# An antibody Fv against an Acetobacteraceae plasmid maintenance system killer protein

The starting design is an antibody Fv that sits across the N-terminal segment of its target, the plasmid maintenance system killer protein from Acetobacteraceae, and reaches nearby helices and strands. All structures and binding outcomes here are computed predictions, and none is measured in an experiment.

Target sequence: MEIDSIAHKGLRRFFETGNAKGLVGDINRLRKMLAFIDAAGSLEELSVPPNYGLHPLTGDRAGTWSMTVTKNWRLTFRVSEAGALLDMTLEDYHGS

Starting design: VH: QVQLVQSGAEVKKPGASVKVSCKASGYTVDDSQMNWVRQAPGQGLEWMGEILFENGKTYYDEKFQGRVTMTRDTSISTAYMELSRLRSDDTAVYYCARRPGRRKSSFLYWGQGTTVTVSS VL: DIQMTQSPSFLSASVGDRVTITCRASQSISNYLAWYQQKPEKAPKRLIYKASTLQSGVPSRFSGSGSGTEFTLTISSLQPEDFATYYCQQYDSRPWTFGQGTKLEIK

Numbering is sequential along each chain and follows no antibody scheme. Binder residues are marked VH or VL, and unmarked residues belong to the target.

CDR-H3 lies at the center. VH R98 forms a salt bridge with target D4, which also hydrogen-bonds to VH Y109 and the backbone of VH G101, while VH R102 and VH R103 pair with helical E16 and D38. CDR-H1 meets R12, R78 and D87. The light chain engages E2 through VL R46 and VL Y49, and the A82 backbone through VL Q55.

## The heavy-chain loops along the N-terminal segment

The first candidate combines VH G56D with VH G101V and ranks better than the starting design. VH position 56, in CDR-H2, has no stable target contact before or after. VH V101 keeps the main-chain hydrogen bond to D4 and adds a side chain that rests against D4, I6 and E16. This packing plausibly outweighs the loss of the CDR-H3 salt bridges to E16 and D38, although this candidate alone cannot separate the replacements. Both enter the running best.

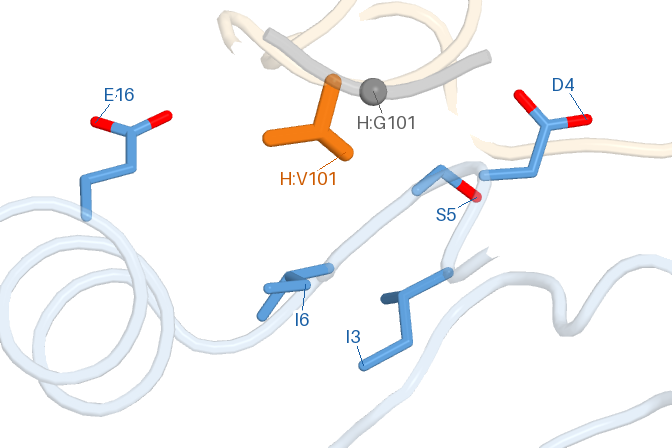
VH G101V near target I3, D4, I6 and E16, with the old side chain in gray, the new one in orange and target residues in blue. The close-ups each come from a single predicted structure, whose polar contacts are dashed; only those that persist from model to model count as bonds in the text.

VH D31S, in CDR-H1, is predicted to improve binding and is carried forward. The aspartate forms a salt bridge with R12 and a hydrogen bond to the I6 backbone. Serine keeps the I6 bond, stays against R12 and exchanges the salt bridge for a hydrogen bond. A small neutral group may cost less to remove from water than a carboxylate, even beside an arginine.

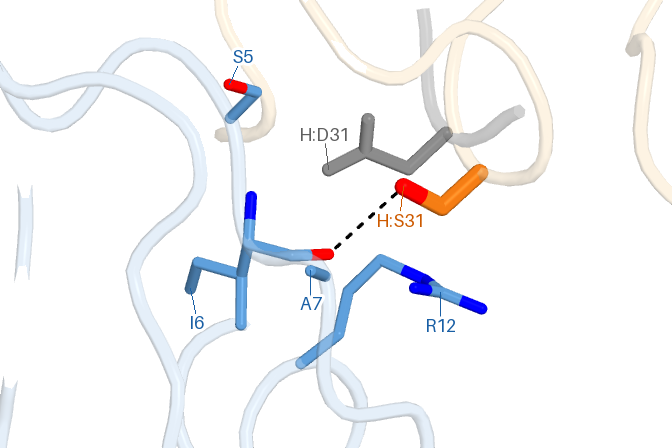
VH D31S with target S5, I6, A7 and R12.

## CDR-H1 beside the target strands

VH Y27N ranks far worse than the running best. The tyrosine only grazes S5, R78, L86 and D87, and asparagine is similarly peripheral. Nearby, however, the main-chain bond of VH V101 shifts from D4 to I3, VH P100 loses its packing against D4, and VH S31 loses its bond to I6. The aromatic ring may therefore help hold the loops in register.

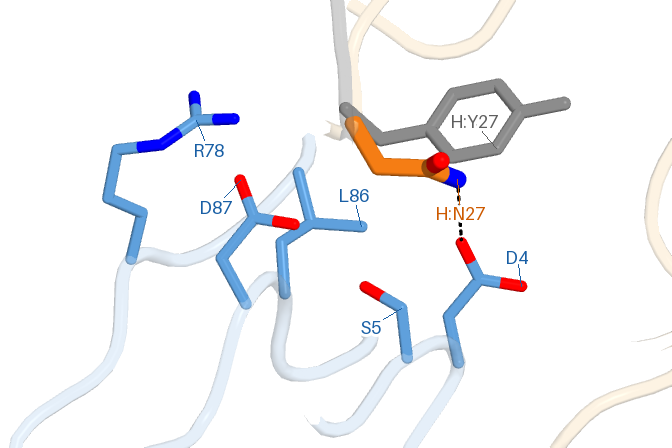
VH Y27N with target D4, S5, R78, L86 and D87.

The pair VH Y27L and VL S56G is expected to hurt binding. Both positions skim the target before and after, the CDR-L2 residue near A82. VH R98 gains a bond to the D4 backbone, but VH V101 loses I3, and VH Y109 and VL Q55 lose their interactions with A82. Leucine may be an incomplete substitute for the ring, or glycine may loosen CDR-L2. Neither is kept.

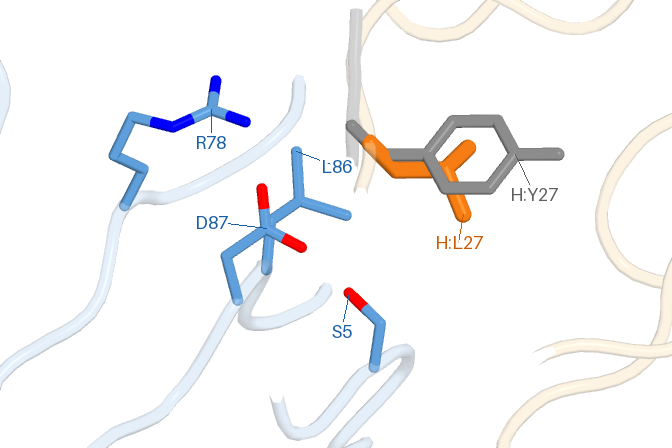
VH Y27L with target S5, R78, L86 and D87.

## CDR-H3 and its neighbors between E2 and the helices

Together, VH P100H and VH R102H are computed to be strongly unfavorable. In the running best, the proline lies against E2 and D4, while the arginine rests on F15 and pairs with D38. The candidate cannot be placed reliably on the target, so its contacts are unknown. Losing either the rigidity of proline or the dependable positive charge of arginine could be responsible.

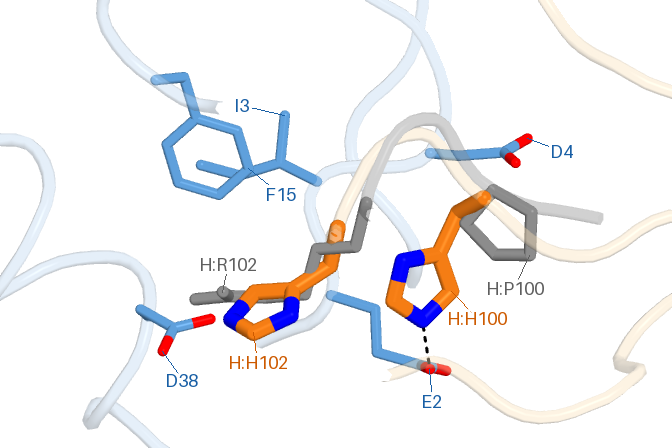
VH P100H and VH R102H with target E2, D4, F15 and D38.

A candidate carrying VH T28S and VH V101G is predicted to be strongly deleterious. The threonine hydrogen-bonds to D87 through both backbone and side chain, whereas serine scarcely reaches it. Glycine retains the main-chain bond to D4 but gives up the valine's packing, which in the running best spans I3, D4, I6, R12, F15 and E16. Either loss could contribute.

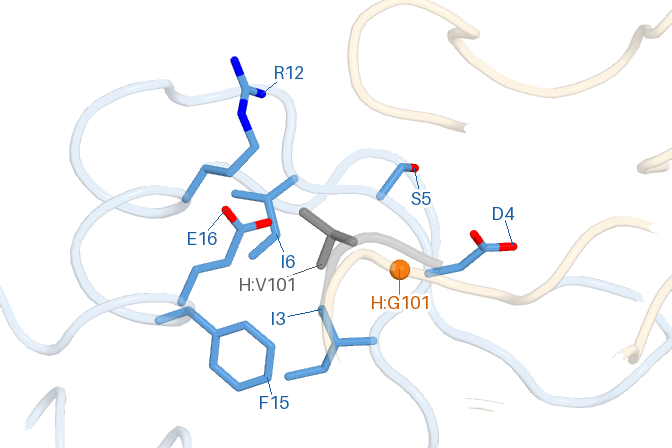
VH V101G with target I3, D4, I6, R12, F15 and E16.

VH V101G alone ranks far worse, which isolates the value of the valine. Backbone bonding to D4 survives, but the side-chain packing disappears. VH R102 moves from F15 and D38 toward E16, close to the like charge of R12, and VH E54 loses its salt bridge with R12. Valine appears both to fill the space between the N-terminal segment and the helix and to orient its neighbor.

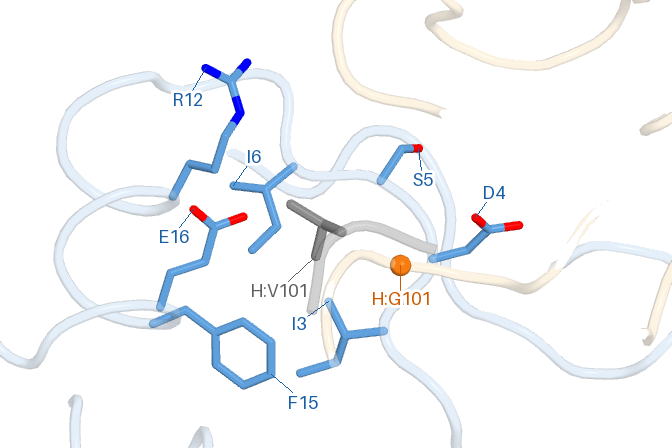
VH V101G beside target I3 to I6 and helical R12, F15 and E16.

In the light chain, VL Y49K with VL Q55R is predicted to impair binding. Lysine keeps the tyrosine's contact with E2 and adds a salt bridge, but arginine loses the glutamine's hydrogen bond to the A82 backbone. The links from VH S31 to I6 and from VH E54 to R12 also go. Since VL R46 already pairs with E2, further positive charge may offer too little to offset these losses.

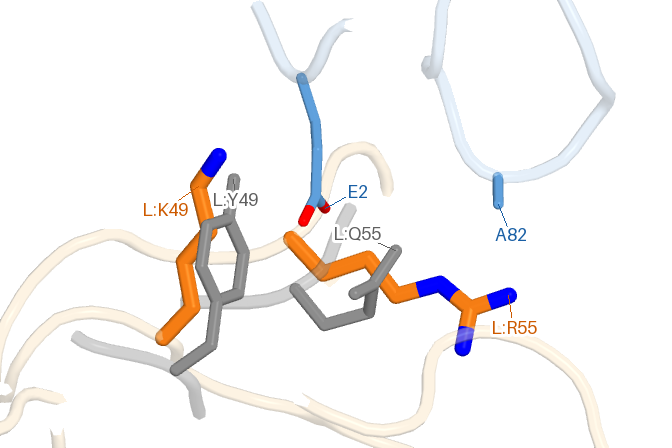
VL Y49K and VL Q55R with target E2 and A82.

Combining VH S31L with VH P100H is expected to hurt binding severely. No dependable arrangement of the complex emerges. Leucine lacks the hydroxyl that suits serine to R12 and the I6 backbone, and histidine replaces the compact proline against E2 and D4. Both candidates containing VH P100H fare alike, which casts suspicion on that replacement without isolating it.

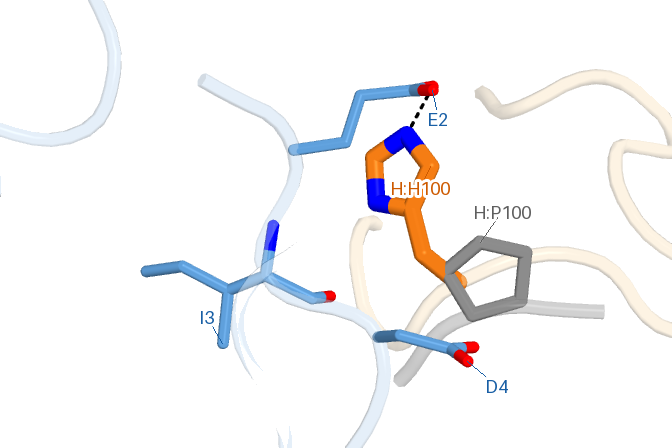
VH P100H with target E2, I3 and D4.

VH V101M ranks worse than the running best. Methionine preserves the main-chain bond to D4 and much of the packing, but contacts S5 in place of I3, and VH P100 no longer rests against D4. The penalty is smaller than for glycine, suggesting that nonpolar bulk helps here and that a short, branched shape fits better than a long, flexible one.

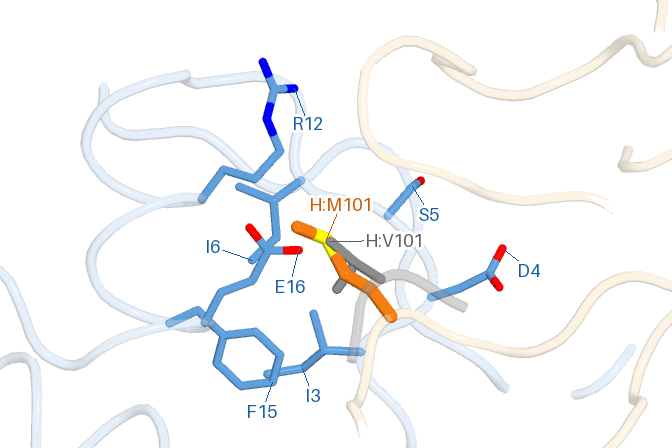
VH V101M with target I3, D4, S5, I6, R12, F15 and E16.

At the base of CDR-H3, VH R98I is computed to be strongly unfavorable. Isoleucine cannot reproduce the arginine's salt bridge with D4, and the candidate's position on the target becomes uncertain. The charge pair probably anchors the loop, although the arginine could also support its shape.

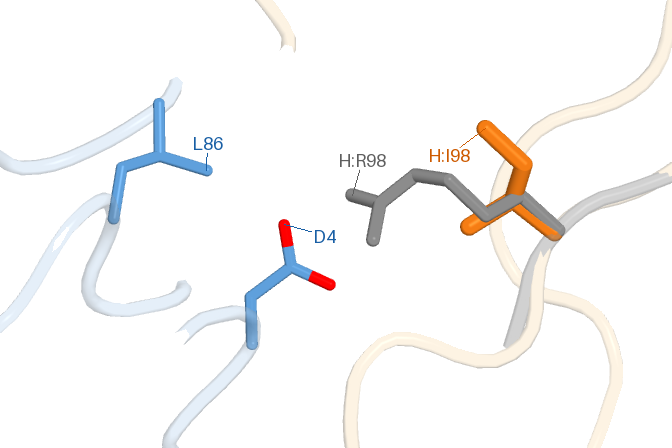
VH R98I, superimposed on the pose of the running best, with target D4 and L86.

VH S31D with VH V101G, which restores the starting residue at each site, ranks far worse. Aspartate regains the R12 salt bridge but lacks the bond to I6, and glycine again removes the central packing. VH R102 leaves F15, and VH E54 parts from R12. The result agrees with the single replacements at these positions.

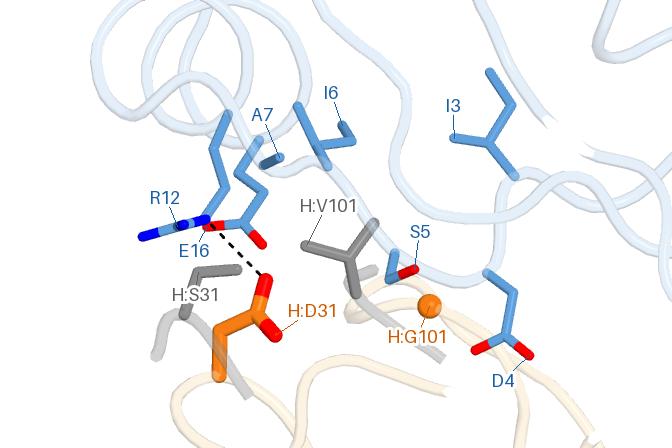
VH V101G and VH S31D with target D4, I6, A7, R12 and E16.

The pair VH R102V and VH L108S is predicted to impair binding greatly. VH V102 still touches F15 but cannot pair with D38, and serine gives up the leucine's contact with A82. VH V101 also loses its packing against I3, D4 and E16. Changing both flanking residues may unseat the center of the loop, but their separate effects are unresolved.

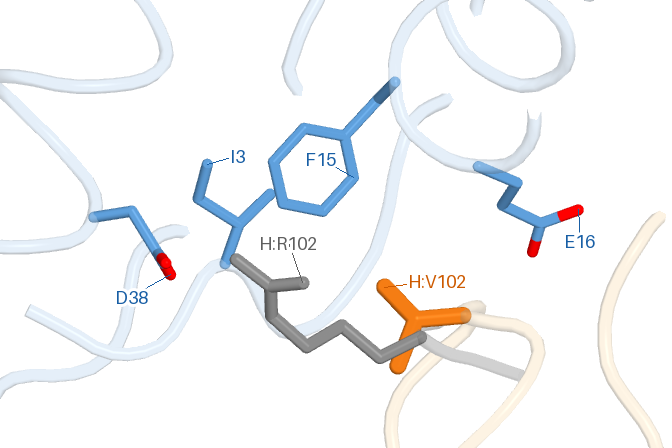
VH R102V with target I3, F15, E16 and D38.

VH R99K is predicted to be neutral, and the running best keeps its arginine. Either side chain is positive and only brushes D4. The bonds from VH S31 to I6 and from VH E54 to R12 disappear without evident cost, so their loss in other candidates is a weak explanation by itself.

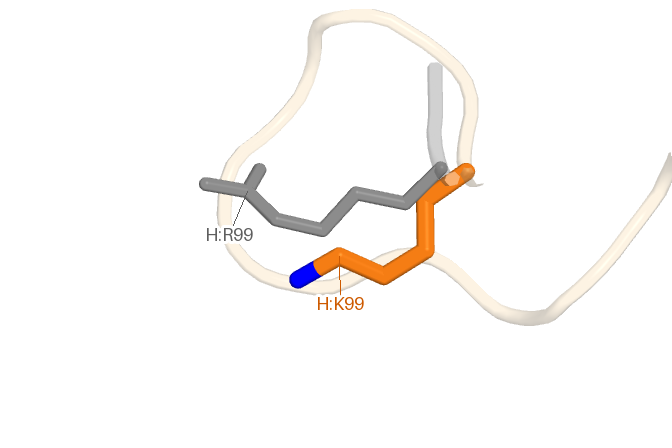
VH R99K, with no target residue near enough to be drawn.

## CDR-H1 and CDR-L1 behind the contact surface

VH Q33Y together with VH V101G is predicted to be strongly deleterious. Neither residue at VH position 33 holds a contact with the target. Glycine now merely grazes E16 and lacks even the main-chain bond to D4, while VH Y109 loses its packing against D4 and A82. A new salt bridge from VL K50 to D38 does not compensate. Removing the valine could account for the outcome, leaving the tyrosine's effect unknown.

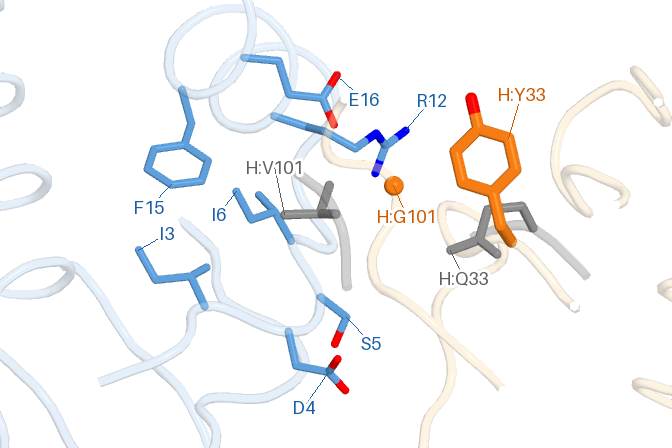
VH V101G and VH Q33Y with target I3, D4, I6, R12, F15 and E16.

VH M34I together with VL Y32N is predicted to be beneficial, and both join the running best. Neither position contacts the target consistently before or after, although VH T28 gains packing against A7. A subtle adjustment of CDR-H1 is possible, but the contacts do not establish a cause or show which replacement matters.

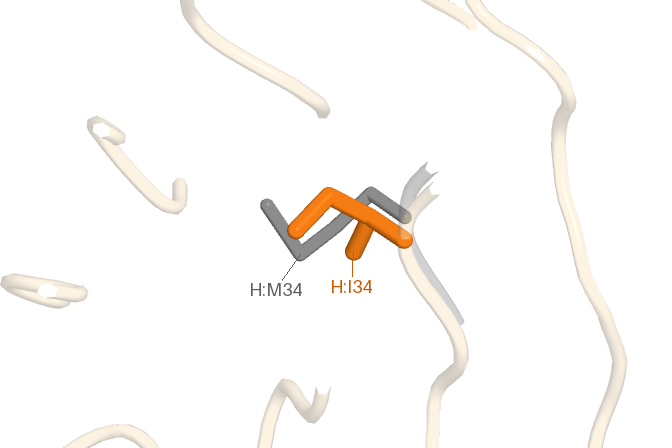
VH M34I, with no target residue near enough to be drawn.

## The interface as a whole

The best design overall carries VH D31S, VH M34I, VH G56D, VH G101V and VL Y32N. It ranks far better than the starting design, and its interface is predicted with moderate confidence.

Final design: VH: QVQLVQSGAEVKKPGASVKVSCKASGYTVDSSQINWVRQAPGQGLEWMGEILFENDKTYYDEKFQGRVTMTRDTSISTAYMELSRLRSDDTAVYYCARRPVRRKSSFLYWGQGTTVTVSS VL: DIQMTQSPSFLSASVGDRVTITCRASQSISNNLAWYQQKPEKAPKRLIYKASTLQSGVPSRFSGSGSGTEFTLTISSLQPEDFATYYCQQYDSRPWTFGQGTKLEIK

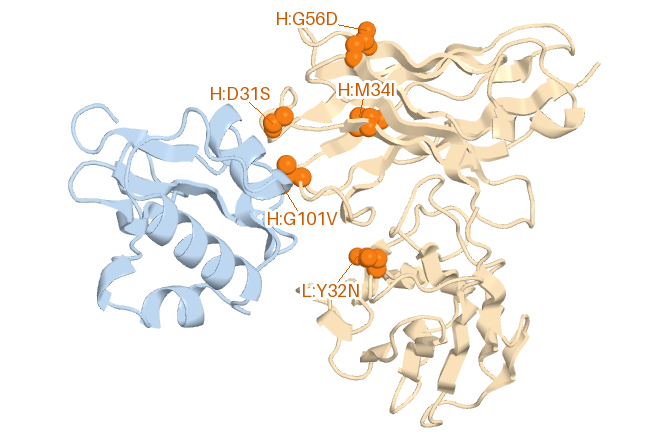
The final complex, with the target in pale blue, the binder in pale orange and side chains that differ from the start as orange spheres.

The predictions favor a binder anchored on target D4, with arginine at VH 98 for the salt bridge and a compact, branched nonpolar residue at VH 101 between the N-terminal segment and the helix. Valine there outranks methionine and far outranks glycine. In CDR-H1, they favor small, neutral serine over aspartate at VH 31, facing R12, and tyrosine at VH 27 despite its marginal contact.

Less directly, paired replacements support keeping VH T28 for hydrogen bonds to D87, rigid VH P100 against E2 and D4, positive VH R102 toward D38, and nonpolar VH L108 and polar VL Q55 at A82. The predictions disfavor emptying the space that VH V101 fills, making VH 98 nonpolar, or adding salt bridges at the expense of existing packing and hydrogen bonds.